# Side-chain substitutions in a 66-residue minibinder against a PRD domain-containing protein

A tryptophan near the start of the target chain is the most distinctive feature of this binding site: a broad aromatic surface beside a mostly helical face of small, oily and charged residues. The target was a PRD domain-containing protein from Micromonosporaceae, and the binder was a small helical protein. All structures and binding effects described here were computed, not measured; they are plausible, but remain predictions.

Target sequence: MLKRSWYLPDTDWISQLPGAPKLDKDGQAVIARLAEMLSHRFPGDPALTVAATHVVLLAADYLGDTTSHHTRCHDLTEVARLICGLNLVQAHLTQTIQRIAMNTDARAYPGTVEVPAELLRAVTDSLSTAGVNSELLAAHLKEAHLLLRRREQ

Starting design: SFEEDVRAFAKRLAKLHAENTDLLDELGIDEDQFVDIFTEGTMERKKGGFDNPKYQSFFHAVLFHL

In the starting model, the tryptophan, Trp6 of the target, met binder residues Ser57, Ala61 and His65. Binder helix 1 ran along target residues Leu136 to Arg150, pairing Arg12 with Glu143 and Glu19 with Arg150. Binder Phe50 and Phe64 filled two further oily areas. Each mutant below was compared with the baseline, meaning the best design up to that point.

## 1. H60Y and H65Y

Substitutions H60Y, at the end of helix 4, and H65Y, in the C-terminal tail, were made together. The mutant was predicted to bind better than the baseline and replaced it. His60 had touched only target Leu2, whereas Tyr60 reached Leu2, Tyr7 and Gln95. Tyr65 kept its predecessor's packing on Trp6 and backbone hydrogen bond to Lys142. The larger aromatic rings probably suited this partly oily surface, though the two contributions were not separated.

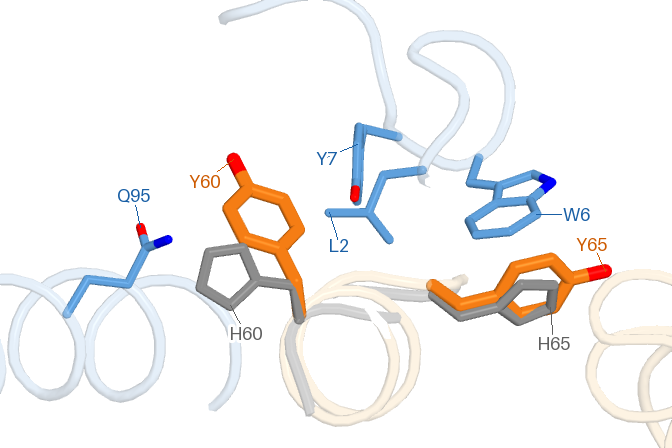
H60Y and H65Y, with the old side chains in gray, the new ones in orange and target residues Leu2, Trp6, Tyr7 and Gln95 in blue. These views use one predicted model apiece and draw its polar contacts as dashes; some don't hold up in repeat predictions, and the text doesn't count them.

## 2. R12N and L66E

This mutant combined R12N in helix 1 with L66E at the C-terminus. Predicted binding was weaker, and the baseline stood. Arg12 had formed a salt bridge with target Glu143; Asn12 made only slight contact there. Leu66 had packed on Leu8 and Leu88, while Glu66 instead formed a salt bridge with Arg149 and a hydrogen bond to His145. Losing one charge pair and an oily contact may have outweighed the new polar ones, but the pair cannot be untangled.

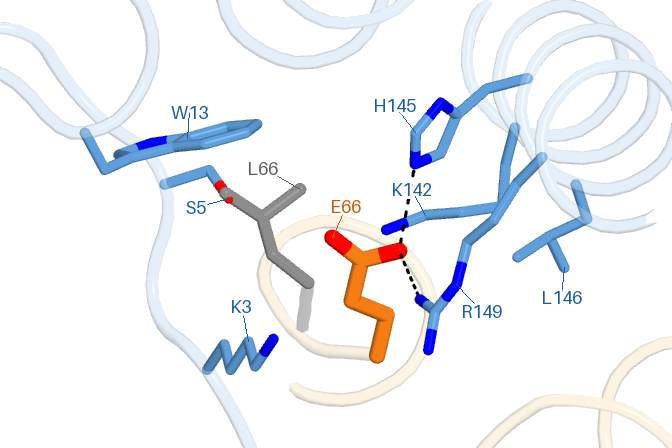
L66E near target residues Lys3, Trp13, Lys142, His145 and Arg149.

## 3. L63F

Substitution L63F, in helix 4, was computed to be strongly unfavorable, so the baseline was kept. Leu63 had packed on target Ala91, Ala138 and Ala139. Phe63 held the last two but lost Ala91 and met Glu135 instead, while neighboring Ala61 lost its contact with Trp6. The likeliest reason is size: a bulky ring seems a poor fit where leucine already sat against small alanines.

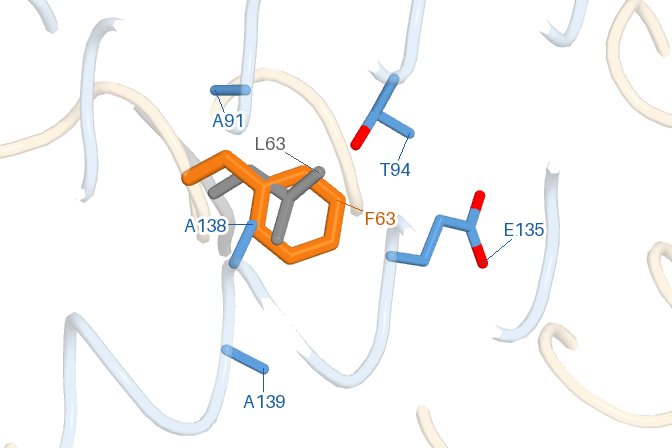
L63F near target residues Ala91, Thr94, Glu135, Ala138 and Ala139.

## 4. L66F

Here L66F placed an aromatic ring at the C-terminal position, and the predicted effect was negative. The baseline did not change. Leu66 had packed on target Leu8 and Leu88; Phe66 retained Leu8 and the backbone hydrogen bond to Arg149, but not Leu88. Binder Leu63 also lost Ala138 and Ala139. The larger side chain may have been hard to accommodate without disturbing its neighbors.

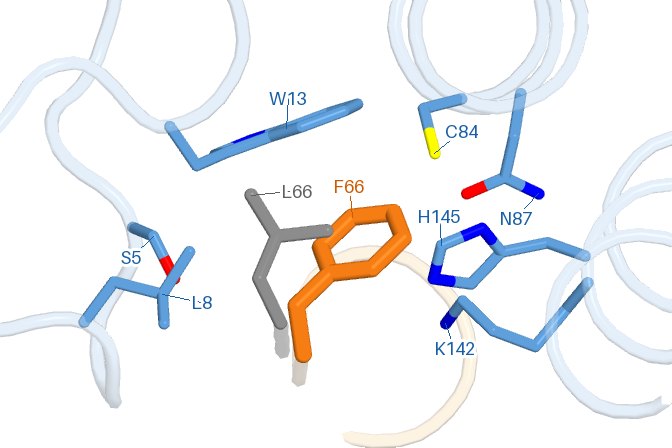
L66F near target residues Leu8, Trp13, Cys84, Asn87 and His145.

## 5. F9R and K46R

F9R, in helix 1, was paired with K46R, in helix 3. The mutant was predicted to bind much worse and was not carried forward. Phe9 had packed on target Ala139, His140 and Glu143. Arg9 gained a salt bridge with Glu143 and a hydrogen bond to His140, yet lost Ala139. Position 46 made only slight contact before and after. Placing a charge where a ring had covered an oily surface was probably costly, although K46R was not tested separately.

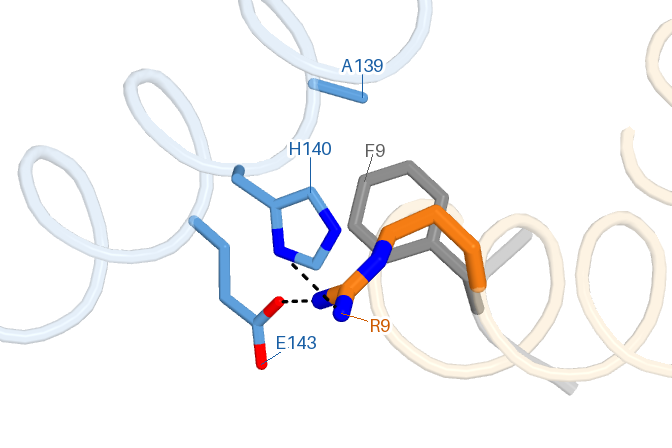
F9R near target residues Ala139, His140 and Glu143.

## 6. N20D and D51A

N20D changed helix 1, and D51A changed a loop. Together they were computed to be favorable, and this mutant became the baseline. Asn20 had packed on target Arg150; Asp20 formed a salt bridge with it. Asp51 had packed on Met102, and Ala51 made only slight contact there. Opposite charges at position 20 offer a plausible reason for the gain, but the share due to D51A is unknown.

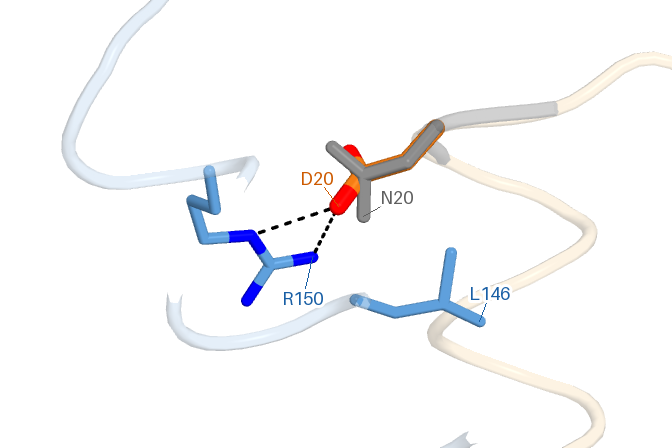
N20D near target residues Leu146 and Arg150.

## 7. H17F

With H17F, in helix 1, predicted binding was stronger, and the mutant became the new baseline. His17 had packed on target Leu146 alone, whereas Phe17 packed on both Leu146 and Lys142. Binder Leu16 also regained contact with Arg150. Phenylalanine is larger and less polar than histidine, which probably suited the leucine and the carbon chain of the lysine.

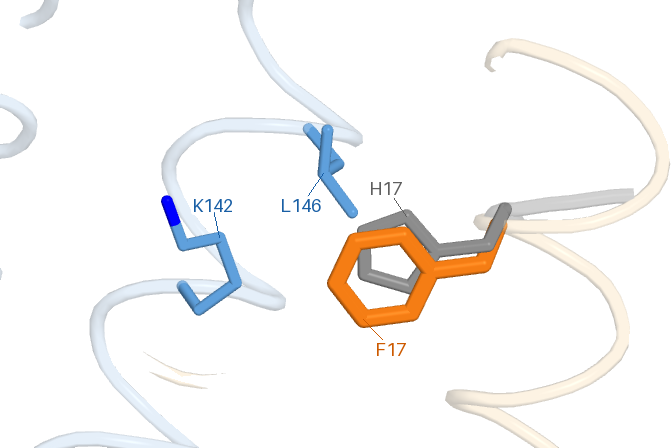
H17F near target residues Lys142 and Leu146.

## 8. F38Y

Substitution F38Y, in helix 3, was predicted to be deleterious, and the baseline stayed in place. Phe38 had packed on target Leu136 and Ala139; Tyr38 kept only Leu136. Elsewhere, binder Thr42 lost Leu136 and Leu66 lost Leu88. Tyrosine differs from phenylalanine by one polar hydroxyl, which was perhaps unwelcome against such an oily patch.

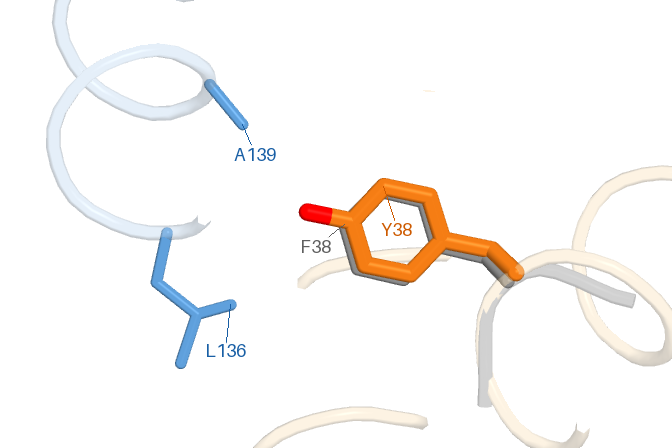
F38Y near target residues Leu136 and Ala139.

## 9. F2L and A61R

F2L, at the start of helix 1, was combined with A61R in helix 4. The mutant was predicted to bind worse and was set aside. Phe2 had packed on target Leu136, and Ala61 on Trp6; neither replacement held a steady contact. Binder Glu26, Leu27 and Tyr65 lost their contacts with Trp6 as well. A long, charged arginine may have fitted poorly beside the tryptophan, but the effect cannot be assigned to either substitution.

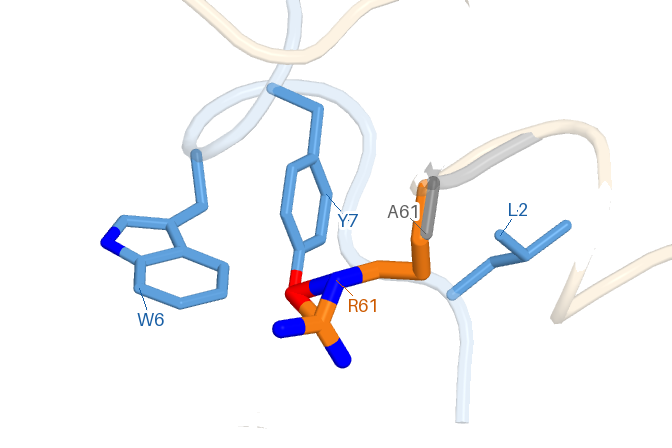
A61R near target residues Leu2, Trp6 and Tyr7.

## 10. L27Y and F50W

L27Y, in helix 2, and F50W, in a loop, both introduced larger aromatic side chains. Predicted binding was weaker, leaving the baseline as it was. Tyr27 still packed on target Trp6. Trp50 kept all the contacts of Phe50, with Gln98, Met102, Ser128, Gly131 and Val132, and added a hydrogen bond to Ser128. The contacts therefore do not explain the loss, nor show which substitution caused it.

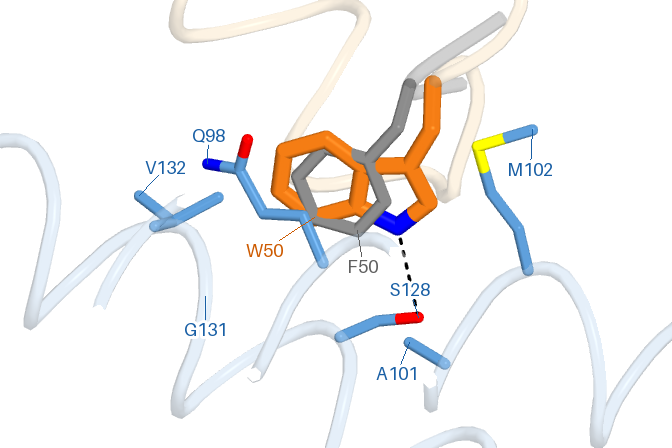
F50W near target residues Gln98, Ala101, Met102, Ser128, Gly131 and Val132.

## 11. F17D and T42L

F17D, in helix 1, was joined by T42L, in helix 3. The predicted effect was strongly negative, and the baseline was retained. Phe17 had packed on target Lys142 and Leu146; Asp17 formed a salt bridge with Lys142 but lost Leu146. Leu42 kept the Leu136 contact of Thr42 and added Val132. Contacts from binder Glu26 and Leu27 to Trp6 disappeared. Exchanging an oily ring for a charge beside Leu146 may have contributed, though T42L was never isolated.

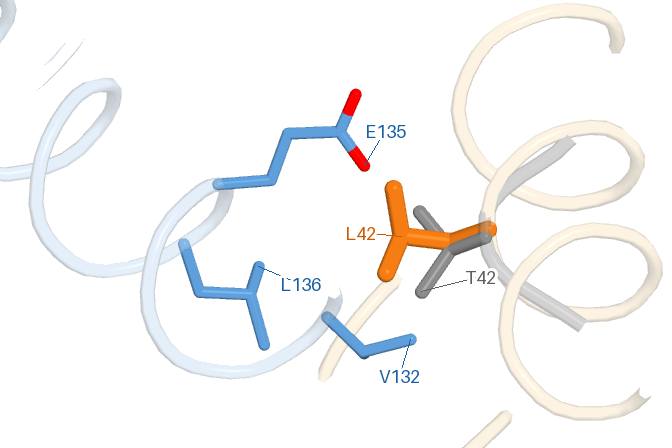
T42L near target residues Val132, Glu135 and Leu136.

## 12. R12Y

R12Y, in helix 1, was computed to be highly unfavorable, and it was not carried forward. Arg12 had formed a salt bridge with target Glu143, while Tyr12 had no steady contact with the target. Binder Leu16 lost Arg150 and Thr42 lost Leu136. The simplest inference is that tyrosine, being uncharged, could not replace the arginine's attraction to the glutamate.

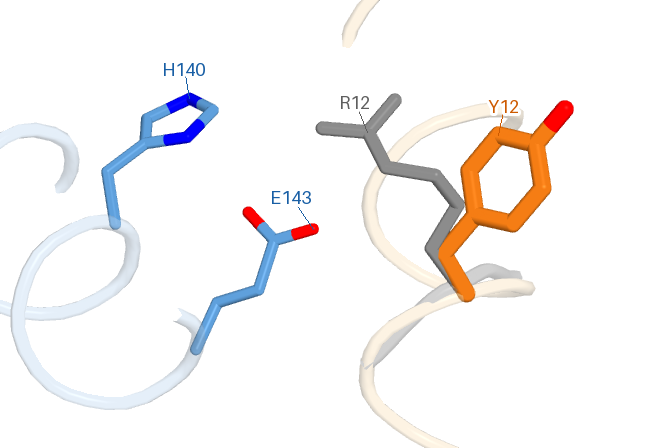
R12Y near target residues His140 and Glu143.

## 13. F2V

On its own, F2V at the start of helix 1 was predicted to bind worse than the baseline, which was kept. Phe2 had packed on target Leu136; Val2 made no steady contact. Lys46 of the binder picked up Val132. Valine is much smaller than phenylalanine, and probably too short to cover the same leucine.

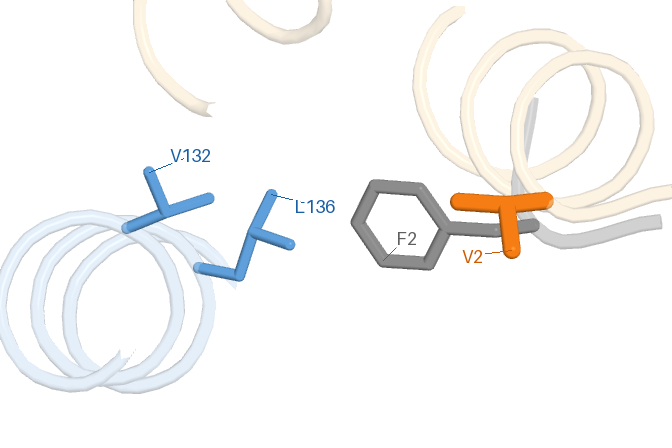
F2V near target residues Val132 and Leu136.

## 14. D20F and L66E

D20F, in helix 1, was made with L66E at the C-terminus. This mutant was predicted to be strongly deleterious, and the baseline remained. Asp20 had formed a salt bridge with target Arg150; Phe20 packed on Arg149 and Arg150 without one. Leu66 had packed on Leu8, Trp13 and Leu88, whereas Glu66 formed salt bridges with Lys142 and Arg149. The lost charge pair and lost oily packing may both have mattered, in unknown proportion.

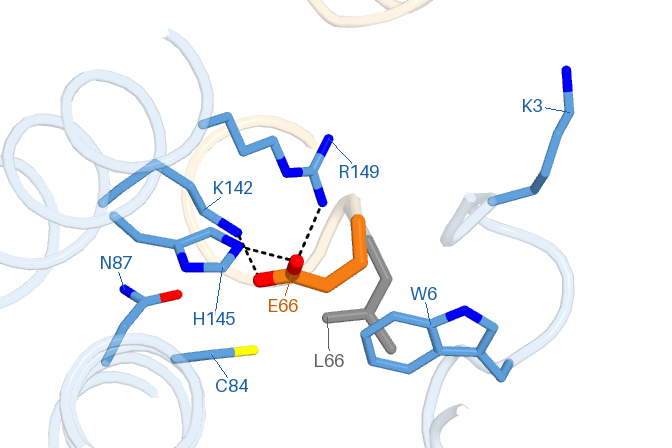
L66E near target residues Lys3, Trp6, Cys84, Lys142, His145 and Arg149.

## 15. F17I

The single substitution F17I, in helix 1, gave weaker predicted binding, so the baseline was unchanged. Phe17 had packed on target Lys142 and Leu146. Ile17 made only slight contact with Leu146 and none with Lys142. Isoleucine is also oily, so the smaller reach of its side chain is the probable reason.

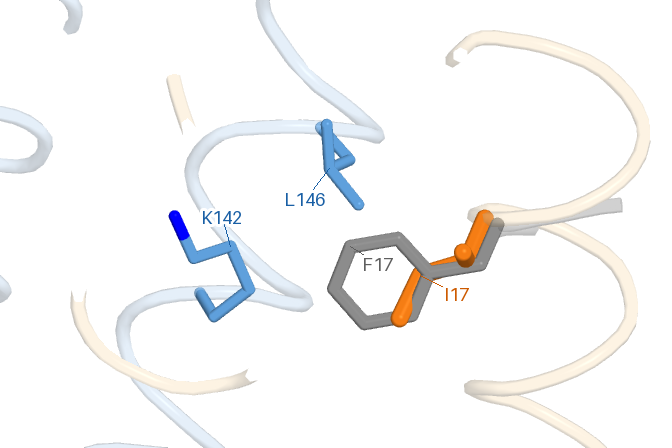
F17I near target residues Lys142 and Leu146.

## 16. K46E and F64N

K46E, in helix 3, accompanied F64N, in helix 4. The mutant was predicted to bind far worse and was rejected. Phe64 had packed on target Tyr7, Ala91, His92 and Gln95; Asn64 had only slight contact with Leu88 and Lys142. Position 46 barely met Val132 in either form. Loss of a large oily side chain from helix 4 is the likelier cause, but K46E was not tested separately.

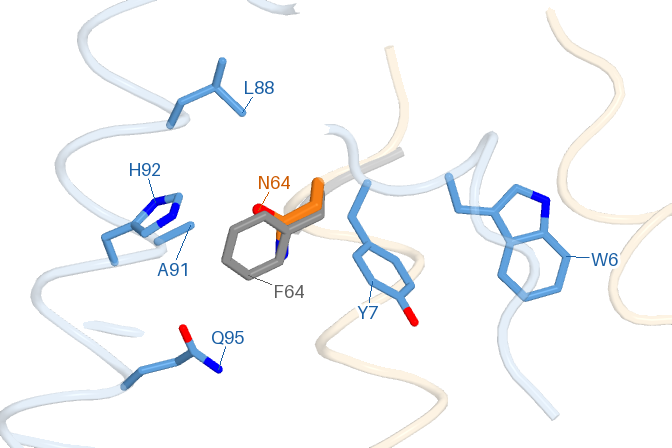
F64N near target residues Trp6, Tyr7, Leu88, Ala91, His92 and Gln95.

## Overall best design

The best design was the baseline set by H17F, which also carried H60Y, H65Y, N20D and D51A. Its predicted binding was far stronger than that of the starting design.

Final design: SFEEDVRAFAKRLAKLFAEDTDLLDELGIDEDQFVDIFTEGTMERKKGGFANPKYQSFFYAVLFYL

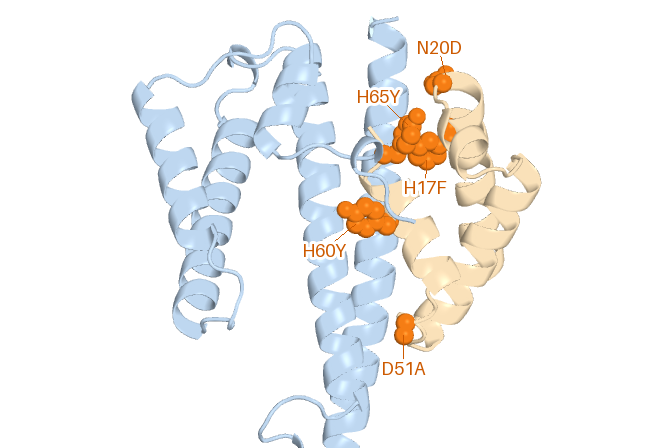
The whole final complex, with the target in pale blue, the binder in pale orange and the side chains that differ from the start as orange spheres.

## What this target wants from a binder

The predictions favor an oily helix 1 with charges at selected points. Phenylalanine was preferred at position 17, over histidine and isoleucine in single tests, to cover target Leu146 and Lys142. It was also preferred at position 2, over valine, and at position 38, over tyrosine, both facing Leu136. Arginine at position 12 suited Glu143, and tyrosine there is best avoided. Aspartate at position 20 appeared to suit Arg150, though it was tested only alongside other changes.

On helix 4 and the tail, leucine was favored over phenylalanine at positions 63 and 66, where added bulk did not help. Glutamate at 66 appeared only in weaker pairs, despite its new salt bridges. Tyrosines at 60 and 65 looked favorable as a pair near Leu2, Tyr7 and Trp6.

Other lessons are less certain because substitutions came together. Polar replacements for Phe9 and Phe64 coincided with large predicted losses, so keeping those rings seems prudent. Likewise, the predictions give no reason to enlarge Leu27 or Phe50, or to put arginine at 61 beside Trp6. Overall, a new salt bridge or hydrogen bond did not reliably compensate for lost oily packing.